Researcher: What is the target, and where does the binder sit?

Modeller: It is a winged helix-turn-helix domain-containing protein from Gilvibacter, possibly just one domain of it. The binder, a nanobody, sits on a mostly helical surface. Every structure and outcome here comes from computational prediction, with nothing measured.

Researcher: The target sequence is MSLEIKSRIWIEKDGQTLLGHGRVQLLAAIEATGSLSAAAKSISLSYKKAWRLLDEMNTTAATPLVVTSVGGKDGGGAQLTEAGTQIVASFNHIRSECDKLLDQLSKQLPPA

The starting nanobody, our first reference, is EVQLVESGGGLVQAGGSLRLSCVASGIISDDDVLAWYRQPPGNERDWVATIINKNTGYADSVKGRFTVSRDNAKNTLYLQMNSLEPEDTATYYCWDFFRRIWGQGTLVTVSS

Predicted starting complex, target first:
Amino acid sequence: MSLEIKSRIWIEKDGQTLLGHGRVQLLAAIEATGSLSAAAKSISLSYKKAWRLLDEMNTTAATPLVVTSVGGKDGGGAQLTEAGTQIVASFNHIRSECDKLLDQLSKQLPPA
Amino acid sequence: EVQLVESGGGLVQAGGSLRLSCVASGIISDDDVLAWYRQPPGNERDWVATIINKNTGYADSVKGRFTVSRDNAKNTLYLQMNSLEPEDTATYYCWDFFRRIWGQGTLVTVSS
């Protein structure tokens, strides 16, 4: 039996959440689908909630993380910006490094 | 880095069943969000099913017929497909939301 340290990481800008586990999942789903509607469905978010999270991220970030296109014949699309791609990659890297450190520290816990 | 490899595709009669596997080359855990997508011939990639921790979600077109599951000890994601119909014909891909990687795909052909 071993103890494991768990963590939850998020990034704030000016006291507001910019990115966390759920928002990174939404960005990854947009990357996978090119559509906010399809992205929301794939991670069990309502369209309204997905739009609100996207708007919050774009408002909080220094530059937009997602661009949307208003739909013509196929509805709207969504695509990560360069900034969006970079921040997702940074978040994933940071999470990975934190997980590695926490794994090492877990071995230092006394038996329980 | 982690790679995803799908297998289990093939030709099957309508009404038949198949089980797809997606093997990850690295460790996956309940914290990972994994999904199945499919791309019908000449069409866009469509979401099929997602597993988040112990929760699962399905596209309406497959609900009740397909079951997504994972075996973390084997680093494998499964898709059990029952009562297959010709419109289930597609290349099936697995997607890792956190690592933002796709598998190579496995072709499923359902004949009438």

Numbering is sequential along each chain rather than by an antibody scheme. Is editing the binder's CDR3 with Trp95 to Phe, Phe98 to Glu and Arg100 to Leu bad news for binding?

Modeller: Yes, predicted binding suffers. In the reference, Trp95 rests on target Ala28 and Ala32, Phe98 on target Asn92 and Arg95, and Arg100 forms a salt bridge with target Glu31. The variant has no reliable pose, and no single edit can be blamed.

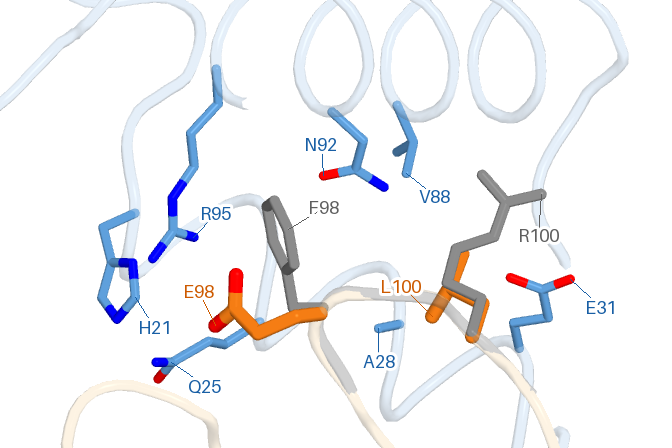
Phe98 to Glu and Arg100 to Leu, overlaid on the reference pose near target Glu31, Asn92 and Arg95, with old side chains gray, new ones orange and target residues blue. Here and below, any dashes link polar atoms that lie close in one sampled model; some don't hold up in repeat predictions, and the text doesn't count them.

Researcher: Is Arg100 to Val alone predicted to strengthen or weaken binding?

Modeller: To weaken it. Valine cannot pair with target Glu31, which may be the cost, though the pose is too uncertain to tell.

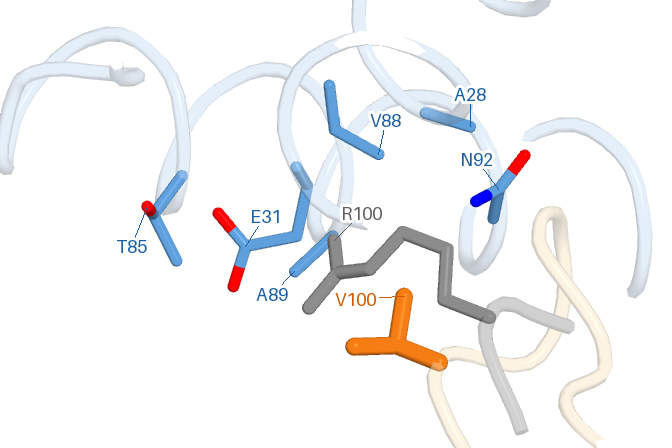
Arg100 to Val near target Ala28, Glu31 and Val88.

Researcher: Are Val33 to Ile in CDR1, Phe97 to Tyr in CDR3 and Arg100 to Val together likely to strengthen binding?

Modeller: Yes, greatly, and this becomes the reference. The pose shifts. Ile33 keeps target Gln25, adds a backbone hydrogen bond to it and reaches target Ile43. Tyr97 retains phenylalanine's packing on target Ala28, Ala29 and Ile43, adding Gln25 and a hydrogen bond to Ser42. Val100 trades the salt bridge for nonpolar contact with target Ala28 and Val88. Binder Asp31 now pairs with target Arg8, having started at Lys6. Since Val100 alone hurts, context evidently matters, but the credit cannot be divided.

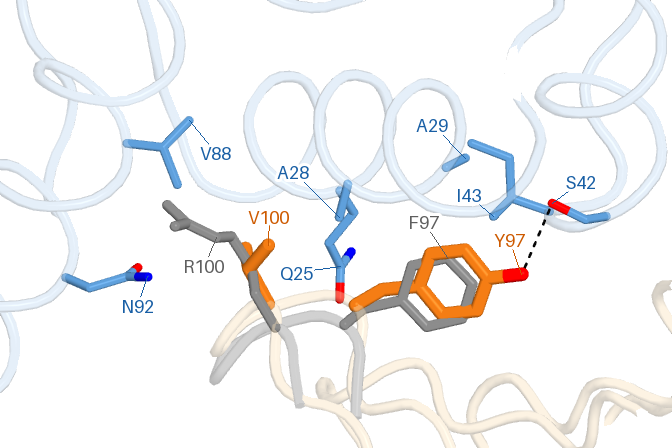
Phe97 to Tyr and Arg100 to Val with target Ala28, Ser42, Ile43 and Val88.

Researcher: How does Asp31 to Phe, in CDR1, alter recognition of the target?

Modeller: Predicted recognition worsens sharply. The ring lies against target His21, with a backbone hydrogen bond there, but the Arg8 salt bridge goes. Binder Ile33 loses its hydrogen bond to target Gln25, and binder Phe98 its packing there. The new contacts apparently cannot make up for these.

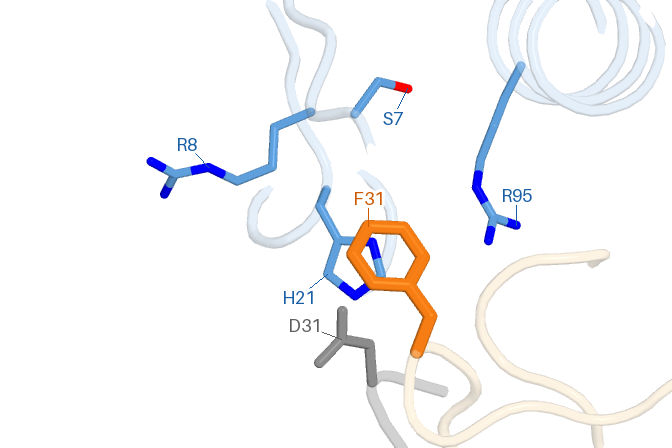
Asp31 to Phe near target Arg8 and His21.

Researcher: Does Ile33 to Tyr retain, exceed or fall short of the reference's binding?

Modeller: It falls far short in the prediction, with no dependable pose. Isoleucine fits against target Gln25 and Ile43, where a large ring may lack room.

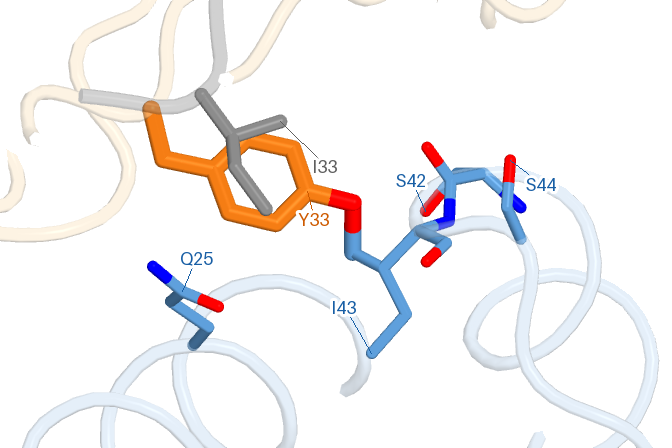
Ile33 to Tyr near target Gln25 and Ile43.

Researcher: Does Ile52 to Phe, in CDR2, make the association less stable?

Modeller: Yes, in the model. Isoleucine touches target Ile43, whereas phenylalanine finds no lasting contact, and binder Ile33 loses its hydrogen bond to target Gln25. A rigid ring seems a poor fit here.

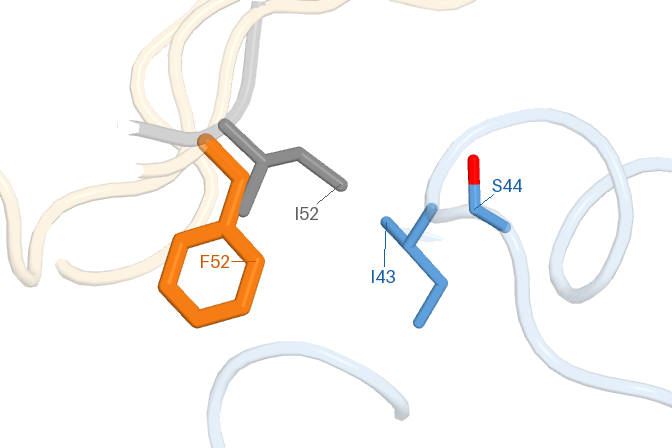
Ile52 to Phe near target Ile43 and Ser44.

Researcher: Is combining Asp32 to Gln in CDR1, Ile52 to Val and Val100 to Pro bad news?

Modeller: Yes, predicted binding suffers badly, and no clear pose emerges. In the reference, Asp32 only grazes target His21 and Gln25, while Ile52 and Val100 supply nonpolar packing. Shortening Ile52 or constraining CDR3 with proline could each contribute.

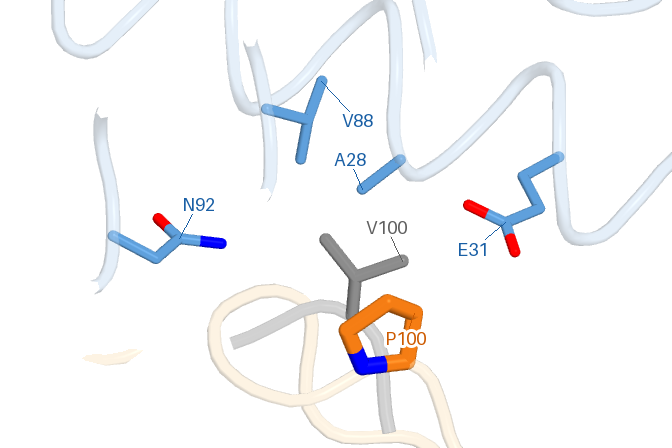
Val100 to Pro near target Ala28 and Val88.

Researcher: Do Asp31 to Gly, Ile33 to Val and, in CDR2, Gly57 to Ala together strengthen or weaken binding?

Modeller: They are predicted to weaken it greatly. Gly31 gives up the salt bridge to target Arg8 and only brushes His21. Val33 still meets target Gln25 but loses the hydrogen bond and Ile43. Ala57 skims target Ser44, where glycine had no stable contact. The CDR1 losses are plausible causes, though neither is isolated.

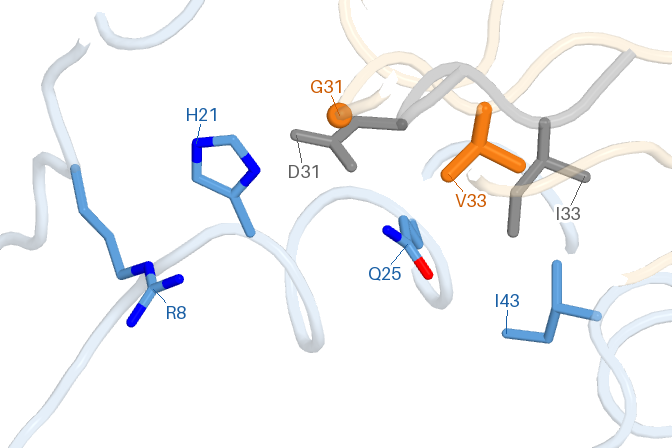
Ile33 to Val and Asp31 to Gly with target Arg8, His21, Gln25 and Ile43.

Researcher: Is Tyr97 to Pro likely to strengthen binding?

Modeller: No, it probably weakens it severely. Proline keeps target Gln25 and Ile43 but loses Ala28, Ala29 and the Ser42 hydrogen bond. Binder Trp95 picks up Ala29, but binder Ile33 loses its hydrogen bond and Ile52 its packing. The tyrosine seems to support its neighbours too.

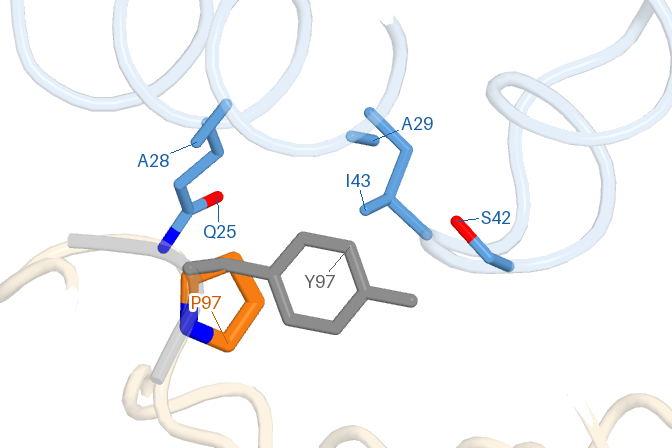
Tyr97 to Pro with target Gln25, Ala28, Ala29, Ser42 and Ile43.

Researcher: How does Ile33 to Leu alter recognition?

Modeller: Modelled recognition becomes much worse, with no trustworthy pose. Leucine matches isoleucine in size but branches farther from the backbone, so the fit against target Gln25 and Ile43 may depend on shape.

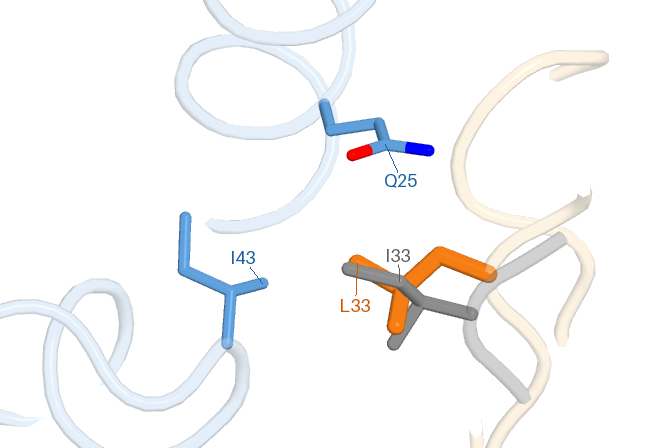
Ile33 to Leu near target Gln25 and Ile43.

Researcher: Does Phe98 to Gln retain, exceed or fall short of the reference's binding?

Modeller: It is predicted to exceed it, and becomes the reference. Phenylalanine lies against target His21, Val24, Gln25, Phe91 and Arg95. Glutamine keeps the His21 packing and the backbone hydrogen bond to target Asn92, and adds hydrogen bonds to His21 and Gln25. Satisfying these polar partners appears to outweigh losing ring contacts and binder Ile33's hydrogen bond.

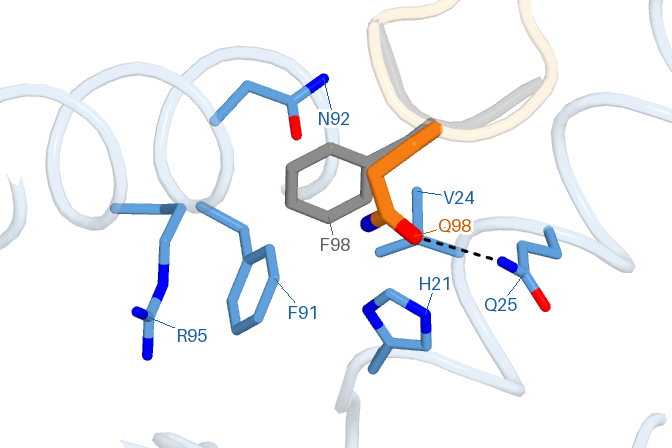
Phe98 to Gln with target His21, Gln25, Phe91 and Asn92.

Researcher: Do Ile33 to Val, Gln98 to His and Val100 to Gln together make the association less stable?

Modeller: Yes, far less stable by prediction, and the pose is unresolved. Valine shortens the reach toward target Ile43, histidine may not reproduce glutamine's hydrogen bonds, and Gln100 puts a polar group where valine met target Ala28. Any of these could be responsible.

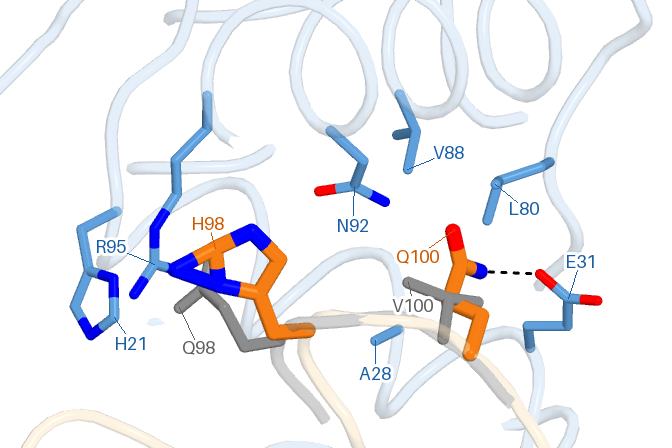
Gln98 to His and Val100 to Gln near target His21, Ala28 and Asn92.

Researcher: Is Ile52 to Met bad news for binding?

Modeller: No, good news: predicted binding rises, and this is the new reference. Methionine keeps target Ile43 and extends to Ser44, while binder Asp31 gains a backbone hydrogen bond to target His21. A long, flexible chain may settle where phenylalanine's ring cannot.

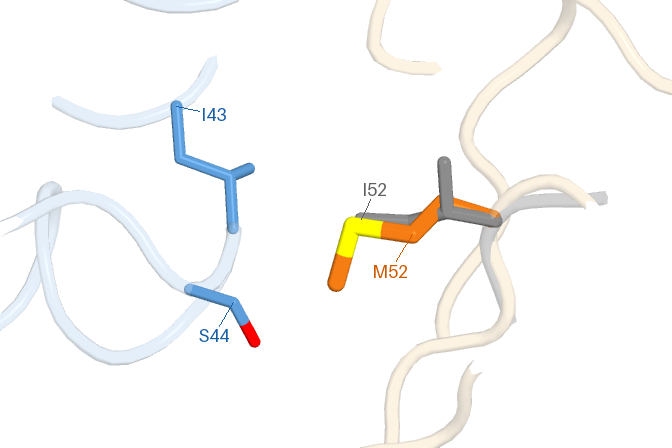
Ile52 to Met with target Ile43 and Ser44.

Researcher: Is Thr50 to Tyr, in CDR2, predicted to strengthen or weaken binding?

Modeller: To weaken it greatly, leaving no convincing pose. Threonine hydrogen-bonds to the backbone of target Ser42, and tyrosine's much longer side chain probably cannot place its hydroxyl there.

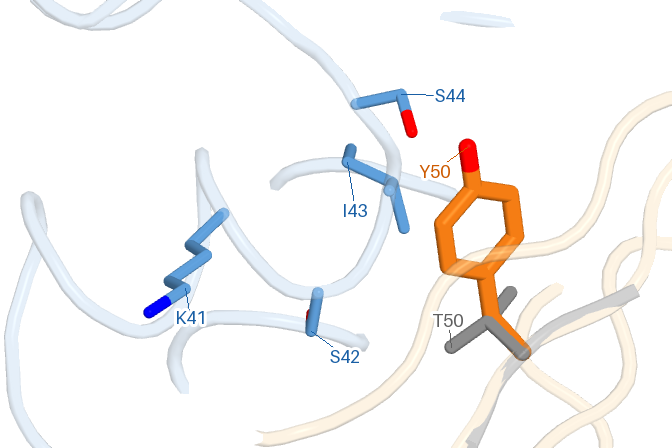
Thr50 to Tyr, overlaid on the reference pose near target Lys41, Ser42 and Ile43.

Researcher: Is Val100 to Ala likely to strengthen binding?

Modeller: No, it probably weakens it a great deal. Valine sits against target Ala28 and Val88, while alanine merely grazes them, along with Glu31 and Asn92. It seems too small to fill the space.

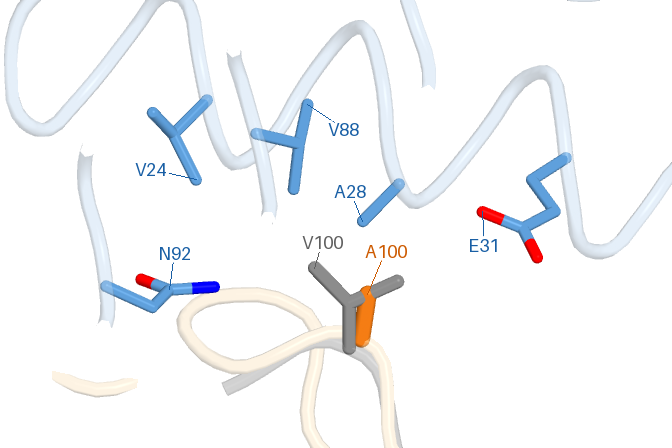
Val100 to Ala with target Ala28, Glu31, Val88 and Asn92.

Researcher: How does Gln98 to Phe alter recognition?

Modeller: Predicted recognition worsens sharply. The ring meets target His21, Phe91 and Arg95, but glutamine's hydrogen bonds vanish, as does binder Asp31's backbone bond to target Gln25. Binder Arg99 takes over the backbone bond to target Asn92. This supports the inference that hydrogen bonding matters more here than aromatic packing.

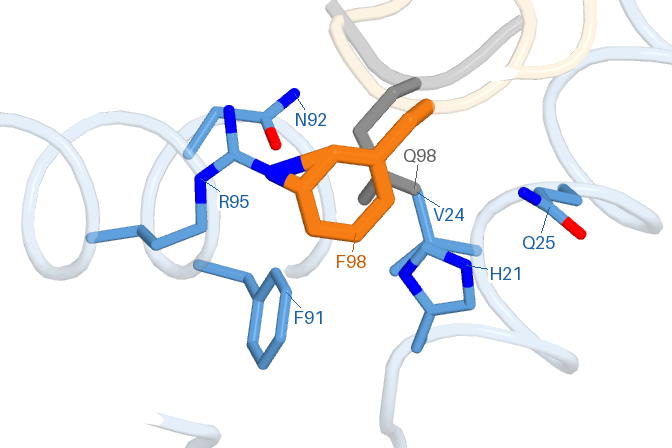
Gln98 to Phe with target His21, Gln25, Phe91 and Arg95.

Researcher: Does Tyr97 to Leu retain, exceed or fall short of the reference's binding?

Modeller: It is predicted to fall far short, without a credible pose. Leucine has no hydroxyl for target Ser42 and probably cannot span Gln25, Ala28, Ala29 and Ile43 as the ring does.

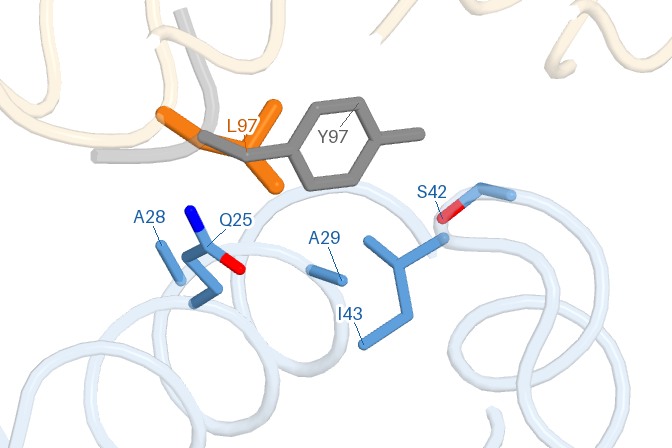
Tyr97 to Leu near target Ala28, Ala29, Ser42 and Ile43.

Researcher: Which design is best overall?

Modeller: The one carrying Val33 to Ile, Ile52 to Met, Phe97 to Tyr, Phe98 to Gln and Arg100 to Val. Its predicted binding is far better than the start's, with moderate confidence in the interface. Its sequence is EVQLVESGGGLVQAGGSLRLSCVASGIISDDDILAWYRQPPGNERDWVATIMNKNTGYADSVKGRFTVSRDNAKNTLYLQMNSLEPEDTATYYCWDYQRVIWGQGTLVTVSS

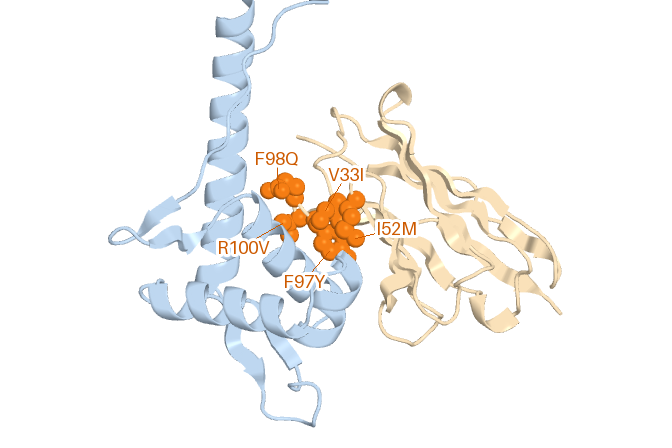
The final complex, with the target pale blue, the binder pale orange and side chains that differ from the start as orange spheres.

Researcher: What does this target want from a binder?

Modeller: The predictions favor closely fitted packing on target Ala28, Ala29, Ile43 and Val88, bordered by specific polar bonds. On the binder, that means tyrosine at 97 to cover the helix and bond to Ser42, isoleucine at 33, flexible methionine at 52, and valine at 100, provided Ile33 and Tyr97 accompany it. The polar partners are Gln98 for target His21 and Gln25, Asp31 for target Arg8, and Thr50 for the target's Ser42 backbone. Binder Tyr37, Trp47, Trp95 and Trp102 add aromatic packing, though none is tested alone.

The predictions argue against the rings tried at binder positions 31, 33, 50, 52 and 98, against leucine at 33, against proline or leucine at 97, and against shrinking Val100 to alanine.